Redesigning a minibinder against the Fusibacter protease Prp

The target was Prp, a ribosomal-processing cysteine protease from Fusibacter, and the sequence used may represent one domain of it. The binding site lay mostly on helices, with a few loop residues contributing. The starting design, a 93-residue minibinder, faced this site with its second and third helices.

Target sequence: MIKVIFATARNHFSGIKVTGHAYSDEPGRDLVCAAVSTLSQTLLNAIEVVGKIPEEEMLCQVEKGYLKFSIDSKWQSDSLDLVFKTILIGIEGIERTYPEYVKHIIKEVHEDVENF

Starting binder: GSGLISVDEFKEKAKKRFKKVLDEYGVDDEYVEEPAEKFLEALAEALEAVLKELEDEDDEEAEELLEAIEEELLDSFENFVKFLIEQKKKKKQ

Here is the predicted structure of the unmutated complex.
């Protein structure tokens, strides 16, 4: 099961975590892994461009089948919320087609925005 | 309003990206057409929601934001098509 978590803090999106998207040679699952991985990378690229965030502040944790990224509260904005929402709606579309391979949640985080 | 892209225009741009990638890899579109179309429909749905949210905004910042989002979605589609082709070649070994 691929799991996608969108994090929110202070009424704005603050990050994304994706787990379980490593390829397993299962054709339908690997298709969904590719779709989710592509949308996740698109999100990171768009956040950097739209937010004008310096490269050294684009800190993400990437390992096989694990991606986690969060933004400092100073970068949160309505424009970045629209970027996050764009990718969220794309993920929802994939989930509707392949509910057996991907599930998403939105999780409100408190003072510890890195802990989600 | 004037200058805003429609979902149909986005899909036409995406179809051009699709044909370009097929030509680069030398493959027929029948190999990857169905999964590429499903992914494109997810992207189109996302863009439609963004267009509706910006429908009443008629300033330069809204236009620039929409253009940036559209460009990233087109790049996303192109990369997904490349993945589909590469996976098909791997299975044909």
């Amino acid at each position: 099961m691929i799991k996608v978590i969108f994090a929110t803090a202070r009424n704005h999106f603050s990050g994304i975590k994706v787990t379980g998207h490593a390829y397993s040679d299962e054709p339908g699952r690997d298709l969904v892994c590719a779709a989710v991985s592509t949308l996740s990378q698109t999100l990171l690229n768009a956040i950097e461009v739209v937010g004008k965030i310096p490269e050294e502040e684009m800190l993400c944790q990437v390992e096989k089948g694990y991606l986690k990224f969060s933004i400092d509260s100073k970068w949160q904005s309505d424009s970045l919320d629209l970027v996050f929402k764009t990718i969220l709606i794309g993920i929802e579309g994939i989930e509707r087609t392949y509910p057996e391979y991907v599930k998403h949640i939105i999780k409100e985080v408190h003072e510890d925005v890195e802990n989600f | 309003g004037s200058g805003l892209i429609s979902v149909d225009e986005f899909k036409e741009k995406a179809k051009k990206r699709f044909k370009k990638v097929l030509d680069e890899y030398g493959v027929d579109d029948e190999y990857v057409e169905e999964p590429a179309e499903k992914f494109l429909e997810a992207l189109a749905e996302a863009l439609e929601a963004v267009l509706k949210e910006l429908e009443d905004e008629d300033d330069e910042e809204a236009e620039e934001l929409l253009e940036a989002i559209e460009e990233e979605l087109l790049d996303s589609f192109e990369n997904f098509v490349k993945f589909l082709i590469e996976q098909k070649k791997k299975k044909k070994q």

All structures, and all judgments of whether binding rose, fell or held steady, came from computation rather than experiment. Each mutant was built on and compared with the current lead, the best design up to that point. Swaps always refer to binder residues.

1. E72S was predicted to diminish binding. The glutamate on binder helix 3 had packed against target N45 and A46, whereas serine only grazed target T42 and A46. The carbon stem of glutamate can supply packing despite its charged tip, and serine was probably too short to replace it.

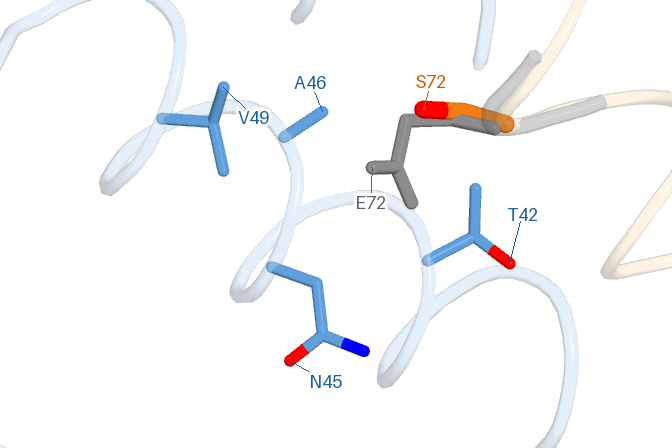
The E72S swap beside target T42, N45, A46 and V49, with the old side chain in gray, the new one in orange and target residues in blue. Only one of the repeated predictions is pictured each time, with dashes for its possible hydrogen bonds; the text counts only contacts that most of the models share.

2. With I69E, computed binding went down. Isoleucine on helix 3 had rested against target L82, while glutamate lay against target V83 and hydrogen-bonded to T86. The new bond apparently did not repay the cost of taking a charge out of water and placing it among largely nonpolar neighbors.

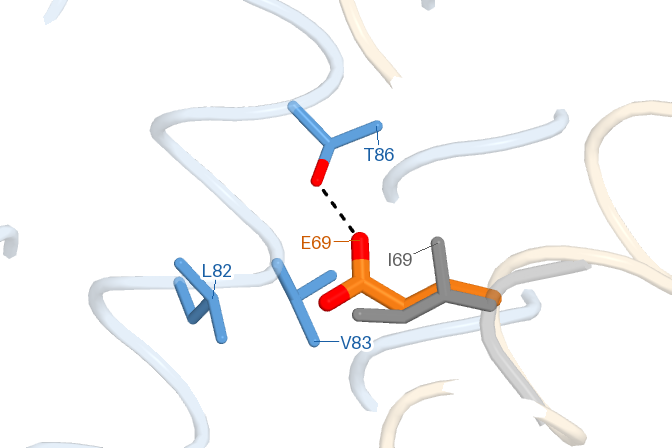
The I69E swap with target L82, V83 and T86.

3. S76H reduced predicted binding sharply. The serine on helix 3 had both packed against target T42 and hydrogen-bonded to it. The histidine mutant could not be placed on the target with confidence, so its contacts were unknown, but a ring may simply have been too bulky for this close approach.

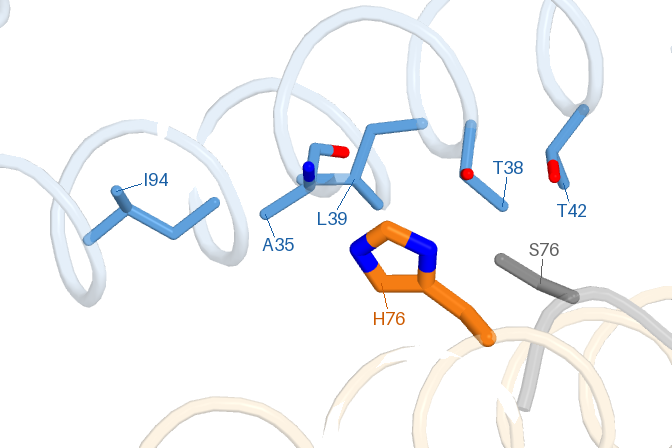
The S76H swap with target A35, T38, L39, T42 and I94.

4. Predicted binding was reduced by L43F. Leucine on helix 2 had only brushed target L39, and phenylalanine packed against it properly. However, binder F39 lost its own contact with that residue, suggesting that the new ring competed with an existing interaction.

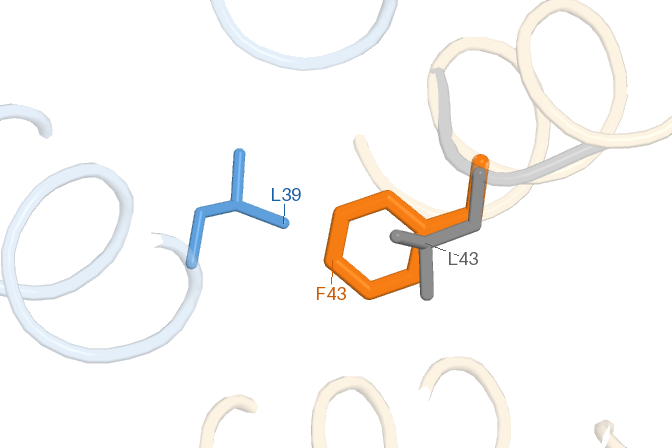
The L43F swap with target L39.

5. F39T caused a steep fall in computed binding. The phenylalanine on helix 2 had covered target A35, T38, L39 and I94, a mostly hydrophobic patch well suited to a broad aromatic ring. Threonine left no reliable model of the complex, plausibly because a small, partly polar side chain could not cover that surface.

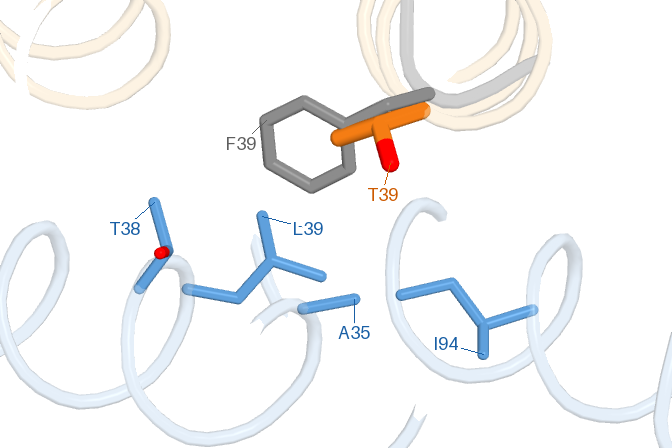
The F39T swap with target A35, T38, L39 and I94.

6. F80L was predicted to weaken binding. On helix 3, phenylalanine had spanned target L31, A34 and A35, but leucine kept only A34. Hydrophobic character alone seemed insufficient here, since alanines offer little protruding surface and the binder must supply the reach.

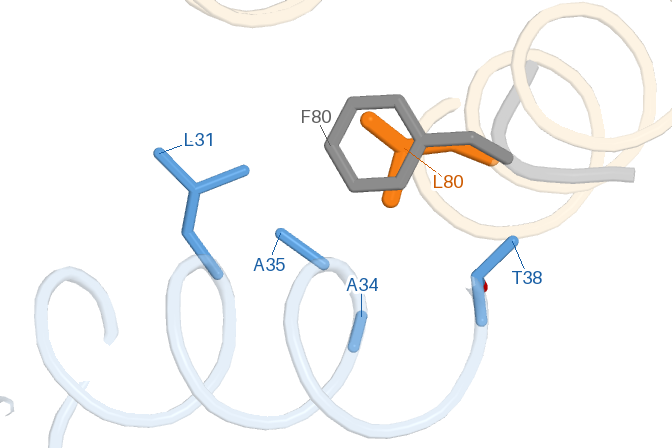
The F80L swap with target L31, A34, A35 and T38.

7. For A46G, computed binding went up, and this mutant became the current lead. Alanine on helix 2 had packed against target T86 and I89, which glycine scarcely contacted. Elsewhere, binder A42 gained packing against target G90, and binder I69 lost its contact with target L82. Glycine usually destabilizes a helix, but removing the methyl group may have let this one settle differently against the target. The contacts alone did not account for the gain.

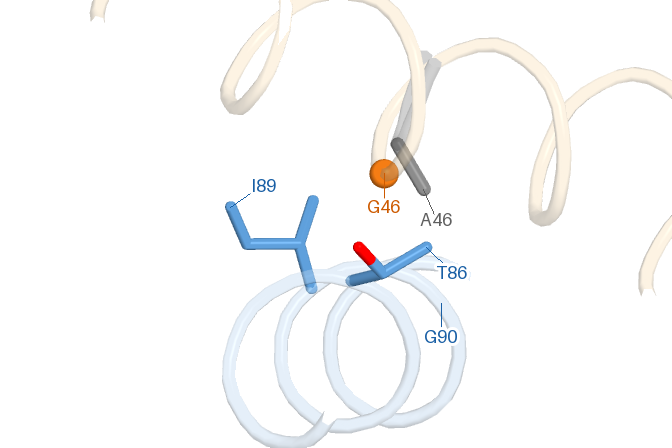
The A46G swap with target T86, I89 and G90.

8. F39G was predicted to diminish binding severely. In the current lead, the ring had lain across target A35, T38 and L39, and without it no dependable bound arrangement emerged. As with threonine, the likely cause was the loss of a large hydrophobic anchor.

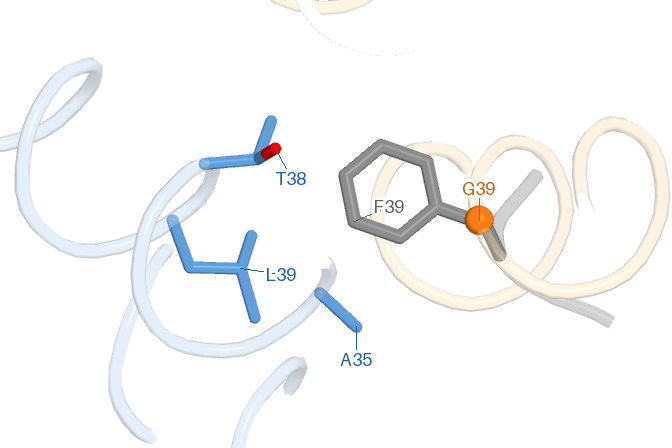
The F39G swap with target A35, T38 and L39.

9. A42N+I69L improved predicted binding, and both swaps were carried forward. On helix 2, alanine had touched target G90 and I94, while asparagine packed against G90 and G93, where the absence of side chains presumably left room. On helix 3, position 69 moved its contact from target V83 to T86. Binder E45 also gained packing on target I89, while binder V50 and E53 lost packing on target T86 and K85, respectively. This mutant alone could not show which swap was responsible.

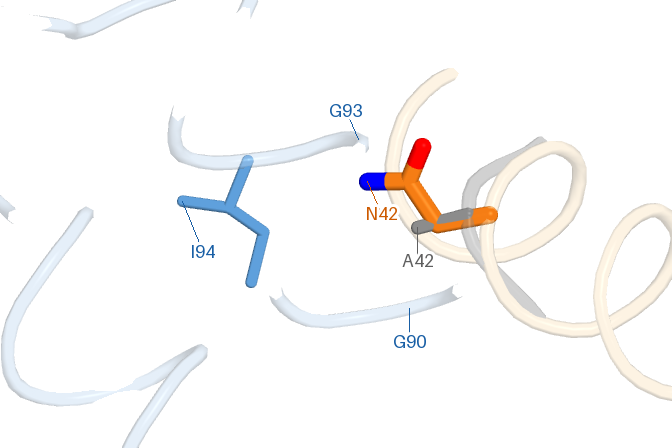
The A42N swap with target G90, G93 and I94.

10. Computed binding dropped with F39N. Asparagine made no lasting contact with the target, giving up the ring's packing on A35, T38 and L39. The penalty was milder than for threonine or glycine, though measured against a different lead, and all three results pointed to a need for a large nonpolar side chain.

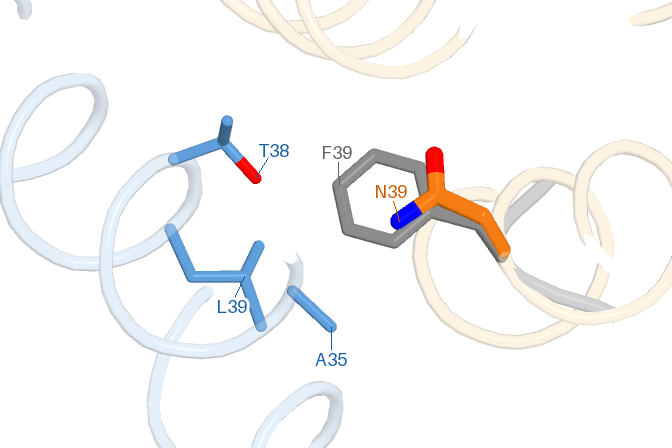
The F39N swap with target A35, T38 and L39.

11. K38Q was predicted to boost binding, making this mutant the current lead. Lysine on helix 2 had made only glancing contact with target T97, whereas glutamine hydrogen-bonded to Y98 in a target loop. A neutral amide can both donate and accept hydrogen bonds, and it probably helped by turning a loose contact into a specific one.

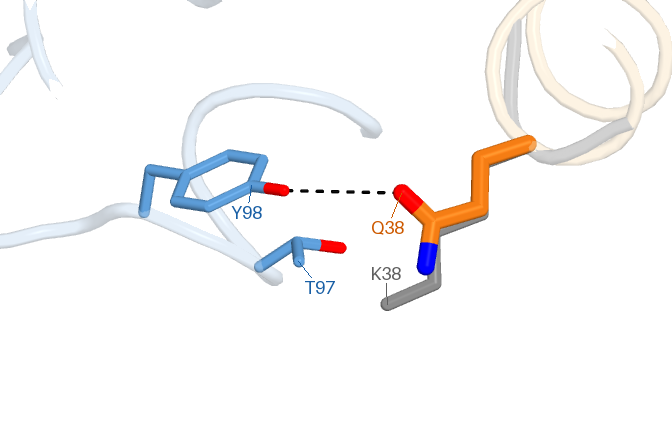
The K38Q swap with target T97 and Y98.

12. With E45I+L73M, predicted binding was greatly reduced. Isoleucine on helix 2 preserved the glutamate's packing on target I89 but lost its salt bridge to target R96. Methionine on helix 3 packed against target T86, as leucine had, and binder K91 gained a contact with target P27. The missing salt bridge was a plausible cause, but neither swap was tested alone, so the flexible methionine could also have contributed.

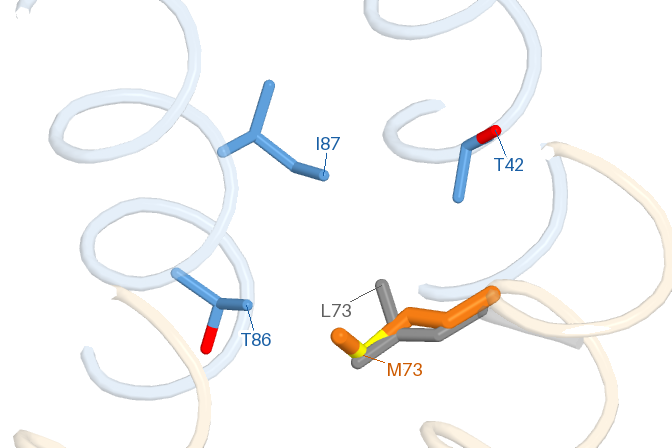
The L73M swap with target T42, T86 and I87.

13. L69I lowered computed binding. Restoring the original isoleucine moved the contact from target T86 back to V83. Because binder N42 stayed in place, this mutant isolated a predicted advantage for leucine in the current lead. Leucine branches farther from the backbone, which suits a helix and may have let it meet T86 without the charge that glutamate had brought.

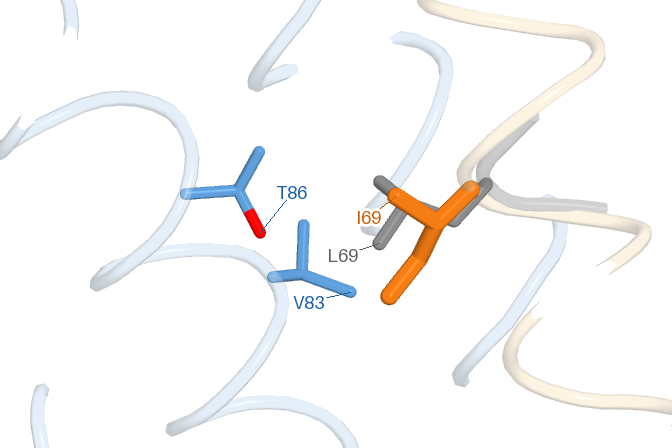
The L69I swap with target V83 and T86.

14. S76T sent computed binding down steeply. Threonine kept the hydrogen bond and packing with target T42 and added contact with T38, while binder V50 regained target T86. These contacts did not explain the loss. Together with the histidine result, it suggested a spot so tight that even one extra methyl group was unwelcome.

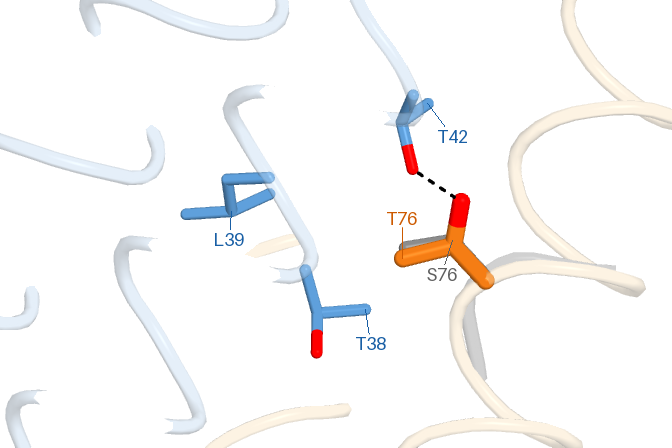
The S76T swap with target T38, L39 and T42.

15. L65Q was predicted to diminish binding substantially. Leucine on helix 3 had packed against target V50 and S79. Glutamine still touched target V50 and formed a hydrogen bond to S79. As with glutamate at position 69, a new polar bond seemed a poor trade for hydrophobic packing.

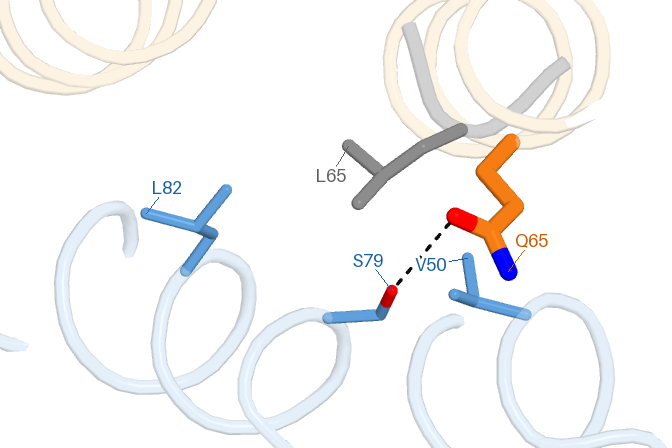
The L65Q swap with target V50, S79 and L82.

16. Predicted binding declined with E72I. Isoleucine kept the contact with target A46 but exchanged N45 for V49, and binder F80 shifted from target L31 to T38. Both serine and isoleucine had now lost N45, suggesting that glutamate's length and polar end suited this spot better than a short or purely nonpolar side chain.

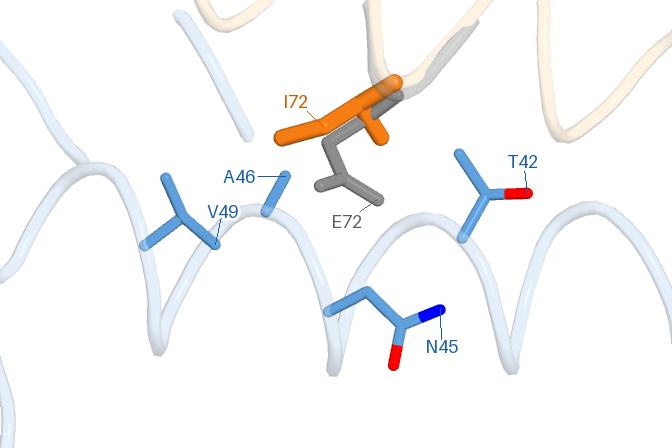
The E72I swap with target T42, N45, A46 and V49.

17. V50P+E64R brought a large loss of predicted binding. Valine on helix 2 had packed against target L82, while proline only skimmed target L82 and T86. On helix 3, glutamate had lightly touched target K52, and arginine found no stable partner. Proline could have distorted the helix, and arginine could have been repelled by the lysine, but their effects were not separated.

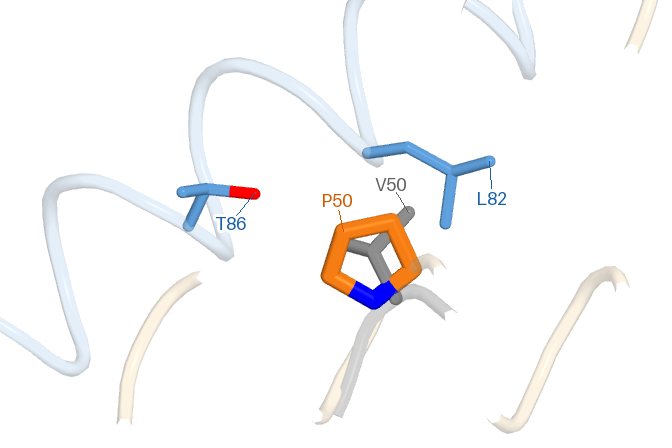
The V50P swap with target L82 and T86.

18. E64Q was predicted to reduce binding. Glutamine lost the faint contact that glutamate had made with target K52. Since the two side chains are similar in shape, the negative charge may have mattered, attracting the lysine even without a close salt bridge.

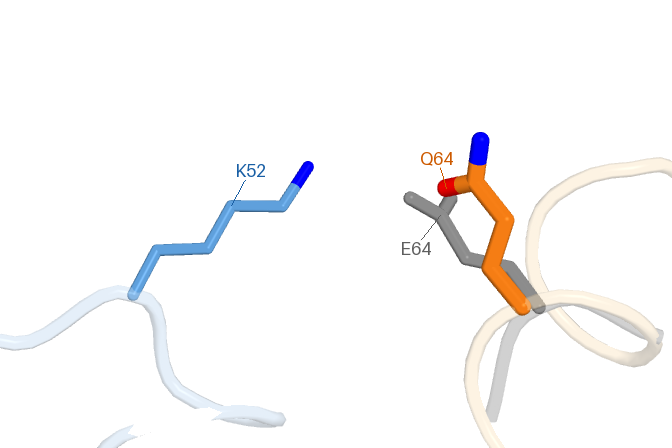
The E64Q swap with target K52.

The best design overall was mutant 11, carrying K38Q+A42N+A46G+I69L. Its predicted binding was far better than that of the starting design, and its interface was modelled with confidence.

Final binder: GSGLISVDEFKEKAKKRFKKVLDEYGVDDEYVEEPAEQFLENLAEGLEAVLKELEDEDDEEAEELLEALEEELLDSFENFVKFLIEQKKKKKQ

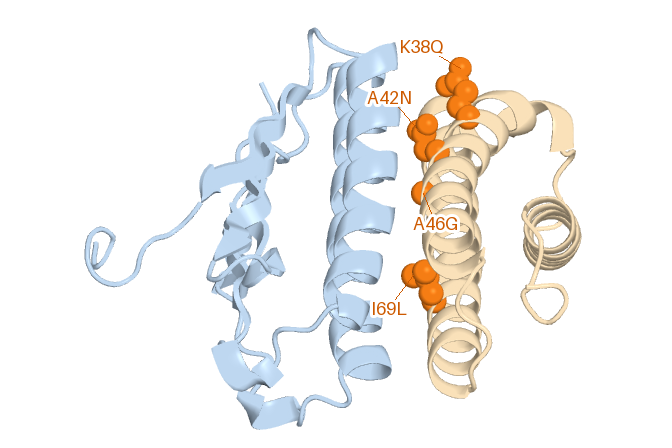
The whole final complex, with the target in pale blue, the binder in pale orange and side chains that differ from the start as orange spheres.

For this target, the predictions favored large aromatic side chains at binder positions 39 and 80, covering the patch formed by target L31, A34, A35, T38 and L39. They also favored leucine at binder 65, against target V50 and S79, and at binder 69, against target T86. Binder P35, V50, L54, L73 and F83 supplied further packing, though none was varied alone.

Close approaches favored small residues, namely serine at binder 76 against target T42 and glycine at binder 46 near target T86 and I89. Among polar contacts, the predictions favored binder Q38 bonding to target Y98, E72 lying against target N45 and A46, and E64 near target K52. The final model also had binder N42 on target G93 and salt bridges from binder E45 and E53 to target R96 and K85, although their individual contributions were not established.

The predictions argued against shrinking the aromatic anchors, enlarging binder 76, crowding binder F39 with a ring at 43, and removing the negative charge at 64. They also disfavored replacing the leucine at 65 or the hydrophobic residue at 69 with a polar side chain, even one that gained a hydrogen bond.